User: Which surface of this DUF3365 domain-containing protein from Pseudomonadota does the nanobody cover?

Target: MYKKLTITLFAAIISLPVLASDDVTEARALIKQFGSTLKGQLVGAMKEGGPVKALKFCNVRAPGIASDTAASSGWEVGRTSLKIRSKENAPDAWELGVLEQFESKKASGADPAKLDFSEVVESNGKKIFRYMKAIPTEKACLKCHAAKVSPEVEAELKELYPDDKARGFKEGDIRGAFSLSKPL

Starting nanobody: QVQLQESGGGLVQPGGSLRLSCAASGRTSSSYTMGWFRQAPGKGREFVASISWFVGLTDYTDSVKGRFTISRDNAKNTMYLQMNNLKPEDTATYYCARLEGFRTGPDAEFYDHWGQGTQVTVSS

Co-folded model of the target and the binder:
Amino acid sequence: MYKKLTITLFAAIISLPVLASDDVTEARALIKQFGSTLKGQLVGAMKEGGPVKALKFCNVRAPGIASDTAASSGWEVGRTSLKIRSKENAPDAWELGVLEQFESKKASGADPAKLDFSEVVESNGKKIFRYMKAIPTEKACLKCHAAKVSPEVEAELKELYPDDKARGFKEGDIRGAFSLSKPL
Amino acid sequence: QVQLQESGGGLVQPGGSLRLSCAASGRTSSSYTMGWFRQAPGKGREFVASISWFVGLTDYTDSVKGRFTISRDNAKNTMYLQMNNLKPEDTATYYCARLEGFRTGPDAEFYDHWGQGTQVTVSS
């Protein structure tokens, strides 16, 4: 493959579809980095103080991880959901449409773990690449996101997130999505 | 602590133009969104426009599309609202606001920092 690309590069590789593929690839790498950082620190918090410590981590630390990723990459990177716990994760109109599309595709049999979407949008005449990838609910997430959780978790949720909507999930539901944007 | 200060309001005839500015101080390099809201006497606070700071995603209420343009200058930590073809209905106190994160959108309850407001009056 590399030799074929080198041989054909004399005529063709400048083809701009490679740039679109590079943006999706970069977005996926950032999701892996962001997701791994969040998961690693959540696991650490769970080990130190169980689900209550993990909720305090999400409340205090998770926004900073998103900001650090943006600063290091030149992308906005975050999460959004139809059922939010934190107000800053409320979807914008474009994200809402994509989240609803993900739910429709899942209802038609698609695997939530494989759902993604990208689009170039315009804002003030400037082009912005946007990418979203669905986040399926894993069994471990149910300690804080199921319809019923421990009394200790209930009390902490009421204190930290009085308007919390991120409940009632079952394994395999779409909990939300990673949402990324980059100026072009 | 983020502090927001609006300027550029005033009295203008219908069809005229104004440019509002919102200077932010105490800002870190964090990702955020800034917006303009307005409030006429006896009415609720209404969304006008928003811009995500890092990427520049924009949103506008329908009644201002094509007439108003939101922008920002990262170096000056300043957001602007260019208001063209002003109408008497645009008369209000205009507030700048800040939201943590990169989302744009109309829900005032999600904005966590507010300026003091600047008056725009469009006299017929």
């Amino acid at each position: 493959m590399y030799k074929k690309l080198t041989i054909t590069l004399f005529a063709a590789i400048i083809s701009l579809p490679v740039l679109a593929s590079d943006d999706v690839t970069e977005a996926r790498a950032l999701i892996k980095q962001f997701g791994s950082t969040l998961k690693g620190q959540l696991v650490g918090a769970m080990k130190e103080g169980g689900p209550v410590k993990a909720l305090k981590f999400c409340n205090v630390r998770a926004p900073g991880i998103a900001s650090d990723t943006a600063a290091s990459s030149g992308w906005e990177v975050g999460r959004t959901s139809l059922k939010i716990r934190s107000k800053e994760n409320a979807p914008d109109a474009w994200e809402l449409g994509v989240l609803e599309q993900f739910e429709s595709k899942k209802a038609s049999g698609a695997d939530p773990a494989k759902l993604d979407f990208s689009e170039v949008v315009e804002s003030n005449g400037k082009k912005i690449f946007r990418y979203m990838k669905a986040i399926p609910t894993e069994k471990a997430c149910l300690k804080c996101h199921a319809a019923k959780v421990s009394p200790e978790v209930e009390a902490e949720l009421k204190e930290l997130y009085p308007d919390d909507k991120a409940r009632g999930f079952k394994e395999g539901d779409i909990r939300g999505a990673f949402s990324l944007s980059k100026p072009l | 602590q983020v502090q927001l200060q609006e300027s550029g309001g005033g009295l203008v005839q219908p069809g005229g133009s104004l440019r509002l500015s919102c200077a932010a101080s105490g800002r870190t390099s964090s990702s955020y969104t800034m917006g303009w809201f307005r409030q006429a006497p006896g009415k609720g606070r209404e969304f006008v426009a928003s811009i995500s700071w890092f990427v520049g995603l924009t949103d506008y209420t329908d009644s201002v599309k094509g007439r108003f343009t939101i922008s920002r200058d990262n170096a000056k930590n300043t957001m602007y609202l260019q208001m063209n073809n002003l109408k008497p209905e645009d008369t209000a106190t205009y507030y700048c606001a800040r939201l943590e994160g990169f989302r744009t959108g109309p829900d005032a309850e999600f904005y966590d920092h507010w300026g003091q407001g600047t008056q725009v009056t469009v006299s017929s």

Advisor: It covers several strands and the adjoining loops. CDR2 lies against target Glu76, Ile128 and Arg130, while CDR3 reaches from Glu76 toward the target's Lys87–Asp92 loop and helical Glu95. Numbering is sequential along each chain. All structures and binding effects here are computed rather than measured.

User: What happens with Val55Tyr and Arg103Ser in the binder?

Advisor: Val55 in CDR2 nestles among target Glu76, Ile128, Ser181 and Pro183. Arg103 in CDR3 forms a salt bridge with target Glu95 and hydrogen-bonds to the Arg79 backbone. Predicted affinity decreases sharply, and the mutant has no reliable bound arrangement. Crowding by tyrosine or loss of the bridge could be responsible.

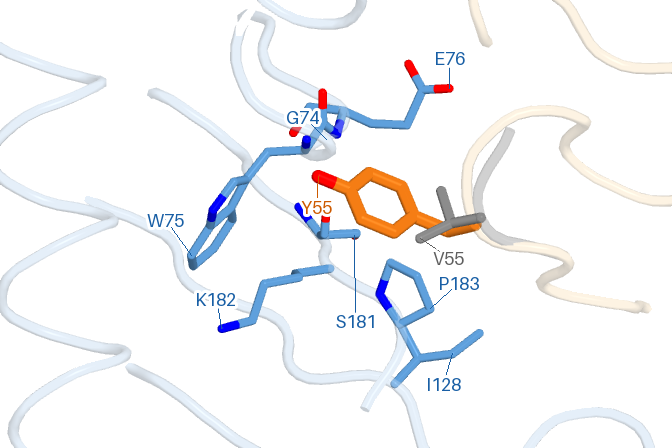
Val55Tyr is overlaid on the earlier pose near target Glu76, Ile128 and Pro183, with the old side chain gray, the new orange and target residues blue. The close-ups each come from a single predicted structure, whose polar contacts are dashed; the description keeps to bonds found in a majority of the models.

User: What about Phe54Arg with Phe110Tyr?

Advisor: Phe54 in CDR2 rests on target Gly74, Trp75 and Glu76, and Phe110 in CDR3 on target Lys87 and Ala90. The pair is predicted to improve binding and becomes the current lead. Arg54 touches target Ala70 and Gly74 and forms a salt bridge with Glu76, while Tyr110 keeps the same partners. Charge pairing is a plausible cause, though this mutant cannot separate the changes.

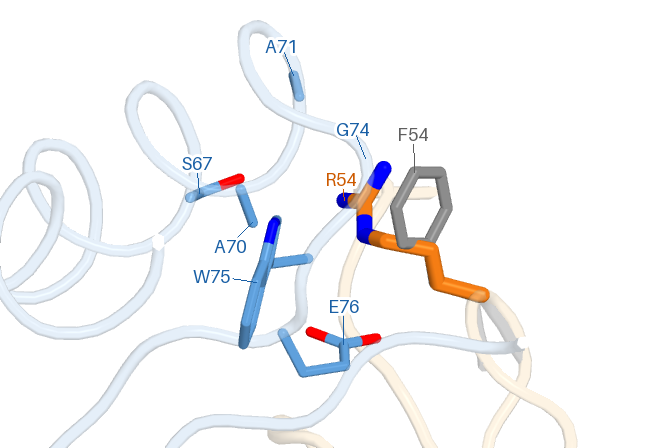
Phe54Arg is shown beside target Ala70, Gly74 and Glu76.

User: And Leu57Asn on that lead?

Advisor: Leu57 in CDR2 leans on target Ile128 and Arg130. The change is computed to be strongly unfavorable, with no dependable placement of the binder. Polar asparagine probably cannot replace leucine's hydrophobic packing.

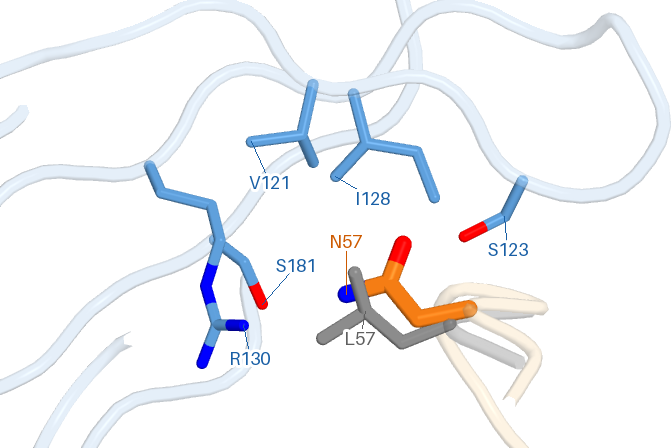
Leu57Asn is overlaid on the earlier pose near target Ile128 and Arg130.

User: How does Arg103Pro fare?

Advisor: In the current lead, Arg103 pairs with target Glu95 and hydrogen-bonds to the Arg79 and Glu88 backbones. There is a large predicted loss, and the binding geometry becomes uncertain. Proline lacks arginine's charge and hydrogen-bond donors, and may also distort the loop.

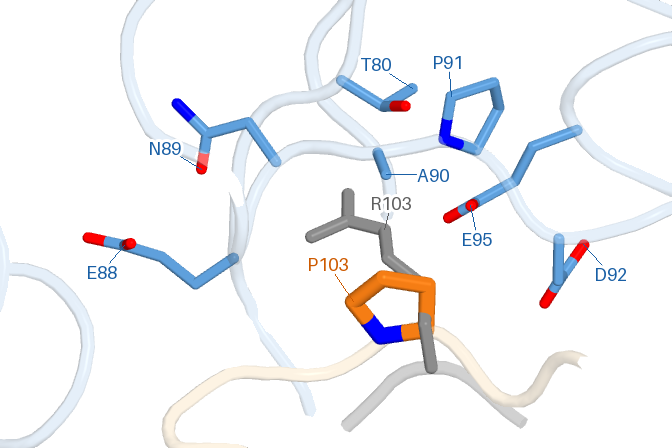
Arg103Pro appears with target Glu88 and Glu95.

User: What about Gly56Thr with Asp112Glu?

Advisor: Gly56 in CDR2 grazes target Ser123 and Ile128, while Asp112 in CDR3 has no lasting contact. Together the changes are predicted to impair binding. Neither adds contacts, and binder Val55 loses its packing against target Ile128. Replacing flexible glycine may disturb CDR2, although Asp112Glu could contribute.

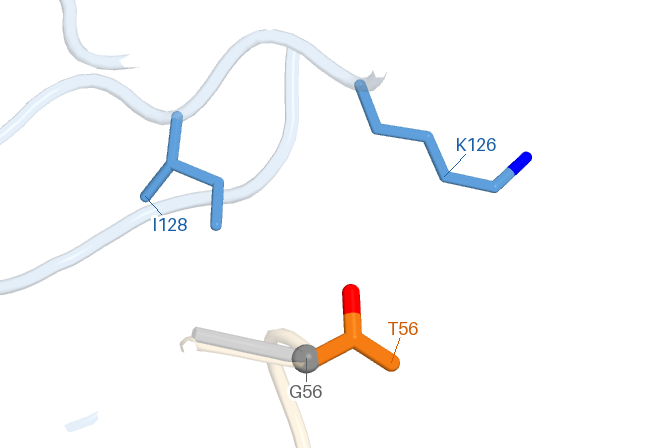
Gly56Thr is drawn near target Lys126 and Ile128.

User: And Thr104Val?

Advisor: Thr104 in CDR3 only brushes target Asp92. Predicted affinity increases, making this mutant the current lead. Valine swaps a hydroxyl for a methyl group and touches that aspartate just as lightly, so the contacts do not explain the gain.

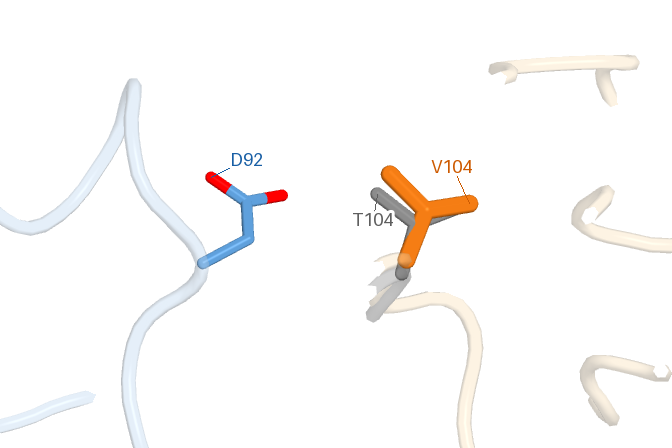
Thr104Val is shown beside target Asp92.

User: What does Leu57Ile do?

Advisor: Leu57 lies against target Ile128 and Arg130. The change is predicted to be deleterious. Isoleucine keeps both partners, but CDR3 contacts shift, with Phe102 leaving target Ser179 and Arg103 trading target Asp92 for Thr80. Branching nearer the backbone may fit less well, though the local contacts show no cause.

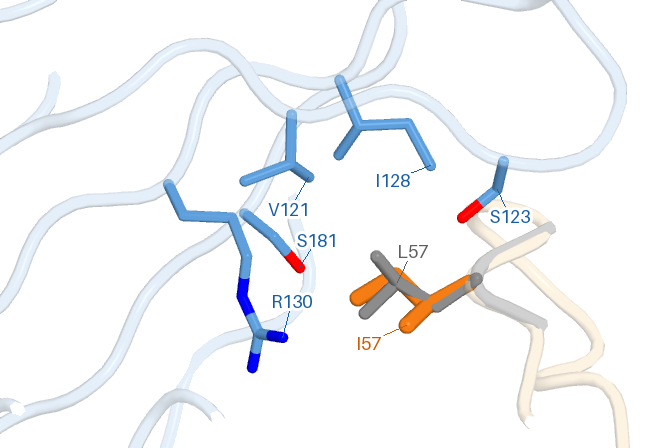
Leu57Ile appears with target Ile128 and Arg130.

User: How about Arg54Lys with Val104Leu?

Advisor: Arg54 touches target Ala70, Gly74 and Trp75 and bridges to Glu76, while Val104 skims target Asp92. Predicted affinity decreases greatly. Lysine hydrogen-bonds to the target backbone at Ala70, Ser73 and Trp75 but makes no salt bridge, and Leu104 remains peripheral. Keeping the charge need not keep the bridge, though leucine's bulk could also matter.

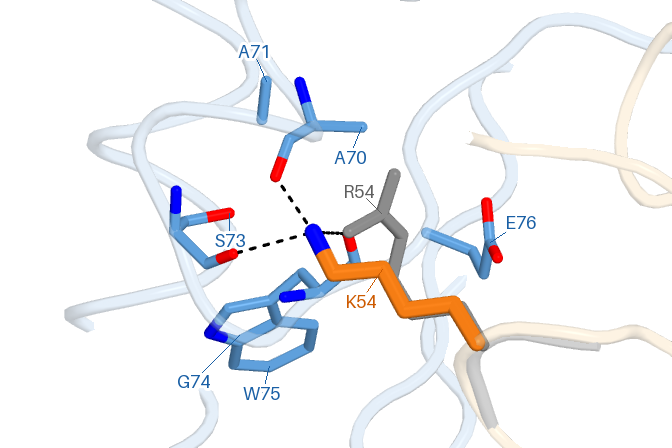
Arg54Lys is drawn with target Ala70, Ser73, Trp75 and Glu76.

User: And Arg54Asn?

Advisor: This removes the same arginine, with its packing and bridge to target Glu76. The change is predicted to be neutral, so the lead keeps arginine. Asparagine hydrogen-bonds to that glutamate, suggesting that an uncharged polar partner can serve too.

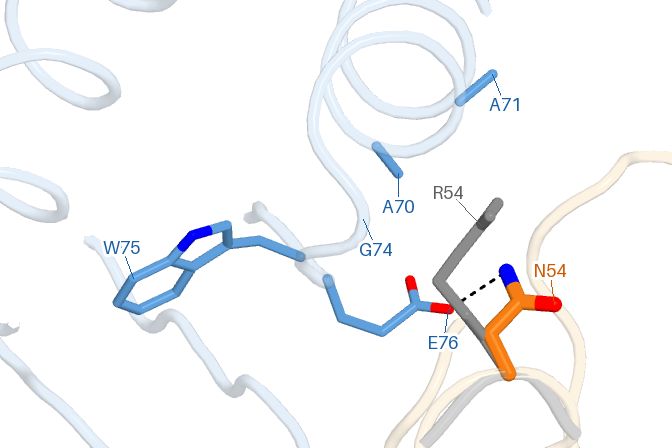
Arg54Asn is shown near target Gly74 and Glu76.

User: What if Arg54Phe and Tyr110Phe restore the original residues?

Advisor: Arg54 pairs with target Glu76, and Tyr110 rests on target Lys87 and Ala90. The reversal is computed to be unfavorable. Phe110 keeps those contacts, while Phe54 meets target Gly74 and Glu76 without a bridge, making binder position 54 the likelier cause.

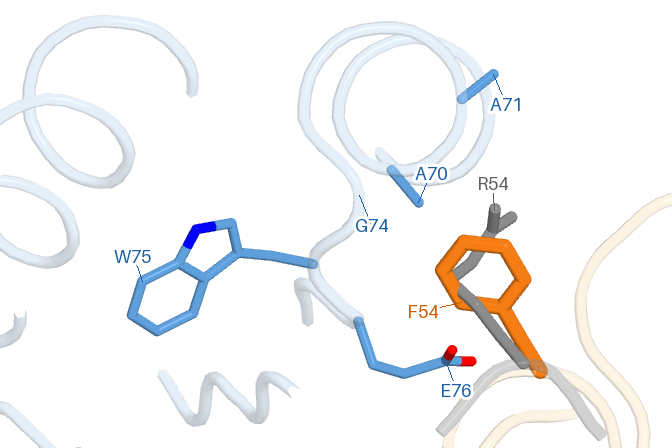
Arg54Phe appears beside target Gly74 and Glu76.

User: What about Phe102Tyr?

Advisor: Phe102 in CDR3 covers target Glu76, Gly78 and Ser179. Predicted affinity is essentially unchanged, and phenylalanine stays. Tyrosine retains only the Glu76 packing but hydrogen-bonds to target Glu95, perhaps an even trade.

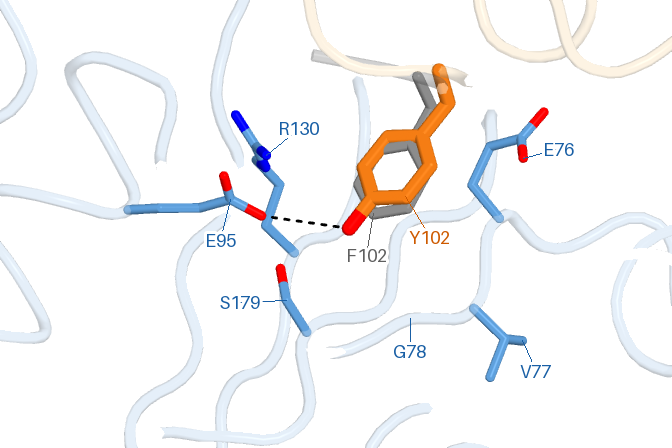
Phe102Tyr is drawn with target Glu76, Gly78 and Glu95.

User: And Arg54Trp?

Advisor: Arg54 lies along target Ala70, Gly74 and Trp75, paired with Glu76. The result is a predicted loss. Tryptophan contacts target Gly74 and Glu76 and makes hydrogen bonds involving backbone atoms, which apparently do not make up for the salt bridge.

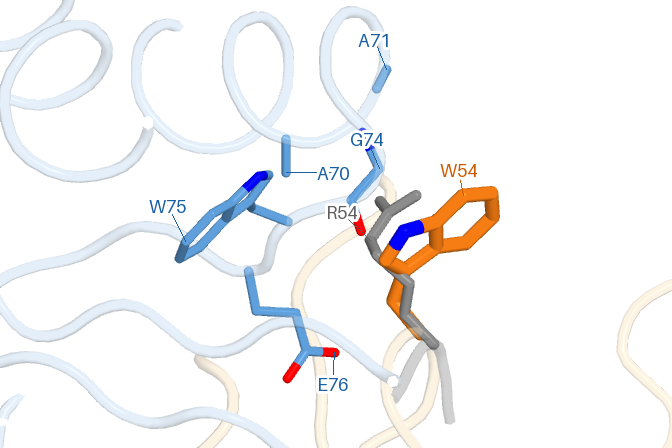
Arg54Trp is shown with target Gly74 and Glu76.

User: How do Val55Asp and Val104Ala fare together?

Advisor: Val55 sits among target Glu76, Ile128, Ser181 and Pro183, while Val104 hardly reaches target Asp92. The pair is predicted to impair binding severely, and no convincing complex emerges. Aspartate would put a negative charge beside a glutamate and nonpolar side chains, a likely mismatch, though alanine's share is unknown.

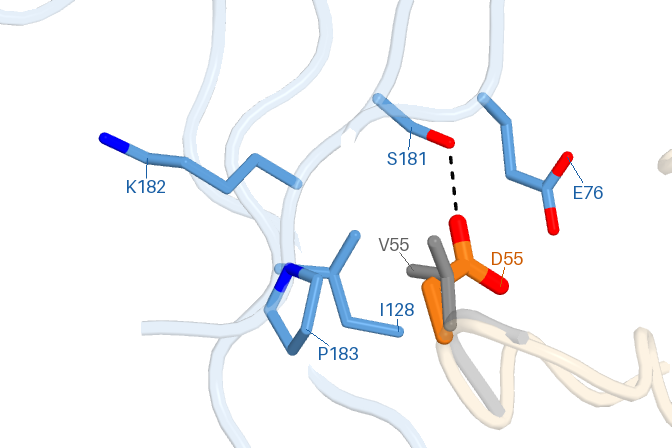
Val55Asp appears among target Glu76, Ile128 and Pro183.

User: What does Gly105Leu do?

Advisor: Gly105 in CDR3 makes no consistent target contact. The change is predicted to be beneficial and joins the current lead. Leucine settles against target Asp92, while binder Arg103 lets go of that residue and Phe102 leaves target Ser179. The added side chain probably covers more of the target loop.

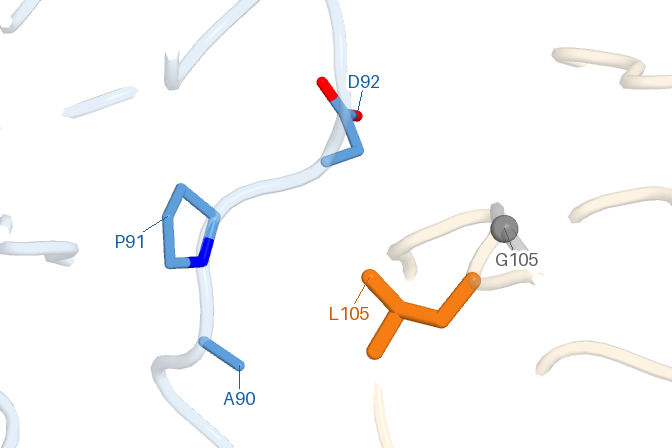
Gly105Leu is drawn beside target Ala90, Pro91 and Asp92.

User: And Arg54Ile?

Advisor: Arg54 now touches target Ala70 and Gly74 and still bridges to Glu76. Predicted affinity decreases. Isoleucine contacts target Ala70 and Glu76, and binder Phe102 slips from target Val77 and Gly78. The glutamate again seems to prefer a polar partner.

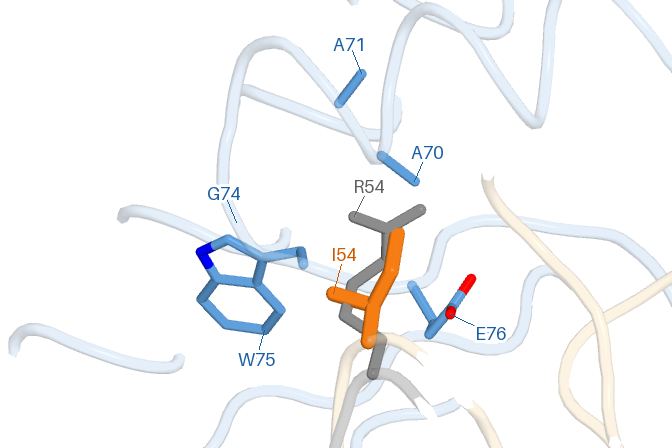
Arg54Ile is shown near target Ala70 and Glu76.

User: What about Ser30Gly with Tyr110Phe?

Advisor: Ser30 in CDR1 has no stable partner, and Tyr110 lies on target Lys87 and Ala90. The pair is predicted to be neutral and is not kept. Gly30 grazes target Ser67, and Phe110 preserves the ring's contacts. The tyrosine hydroxyl looks dispensable, which points to Arg54 as the source of the earlier paired gain.

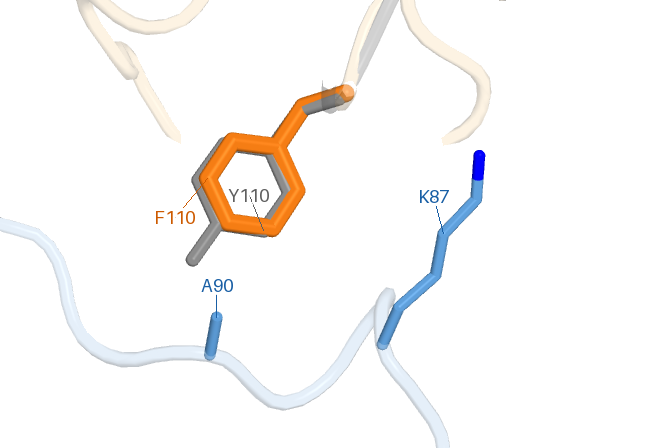
Tyr110Phe appears with target Lys87 and Ala90.

User: And Leu57Val with Phe102Ala?

Advisor: Leu57 meets target Ile128 and Arg130, while Phe102 spans target Glu76, Val77 and Gly78. This mutant is computed to be highly unfavorable. Of those target residues, valine reaches only Ile128 and alanine only Glu76. Both smaller side chains probably leave gaps, but their effects cannot be separated.

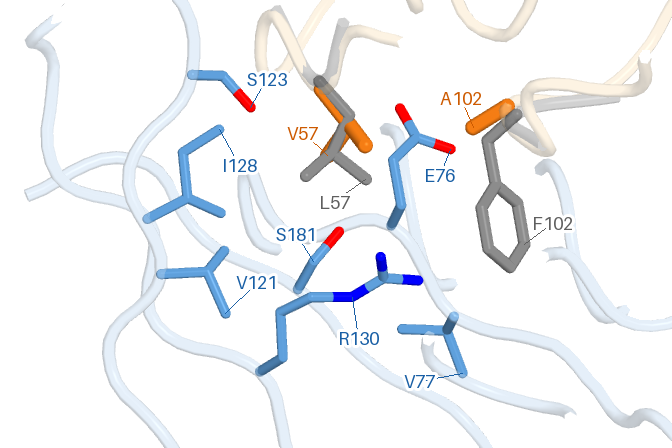
Leu57Val and Phe102Ala are drawn with target Glu76, Val77, Ile128 and Arg130.

User: How does Ser30Ala fare?

Advisor: Ser30 has no regular contact with the target. Predicted affinity stays about the same, and serine remains. Alanine only brushes target Glu76, consistent with a position at the rim.

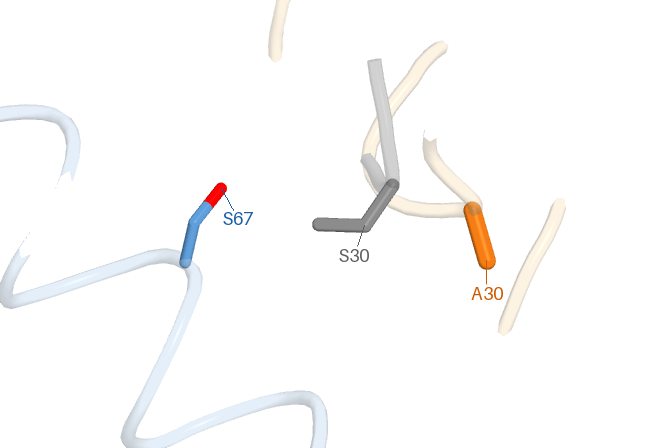
Ser30Ala is shown near target Ser67.

User: Which design comes out best overall?

Advisor: The one carrying Phe54Arg, Thr104Val, Gly105Leu and Phe110Tyr. It shows a large predicted gain over the start, with a confidently modelled interface.

Final nanobody: QVQLQESGGGLVQPGGSLRLSCAASGRTSSSYTMGWFRQAPGKGREFVASISWRVGLTDYTDSVKGRFTISRDNAKNTMYLQMNNLKPEDTATYYCARLEGFRVLPDAEYYDHWGQGTQVTVSS

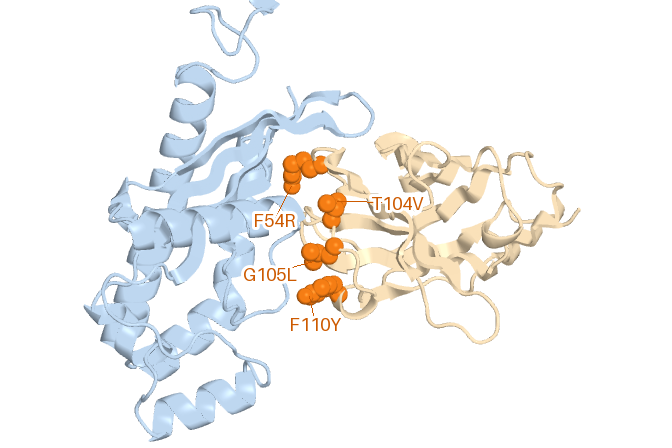
The whole final complex shows the target in pale blue and the binder in pale orange, with side chains that differ from the start as orange spheres.

User: What does this target want from a binder?

Advisor: The predictions favor polar partners for two target glutamates, with hydrophobic packing nearby. Target Glu76 suits arginine or asparagine at binder position 54, and target Glu95 suits binder Arg103, which also grips the target backbone.

For packing, they favor binder residues of particular shapes: compact valine at 55, leucine at 57 and 105, and phenylalanine or tyrosine at 102 and 110. Valine is preferred to threonine at 104 for unclear reasons. Binder Ser31, Thr58 and Tyr60 add hydrogen bonds to target Glu76, Ser123 and Asn124 respectively, though no mutant tests them.

The predictions argue against large hydrophobic residues at 54, asparagine or isoleucine at 57, and proline at 103. With less certainty, because the evidence comes from paired changes, they also discourage lysine at 54, bulk or negative charge at 55, replacing Gly56, and shrinking Leu57 or Phe102.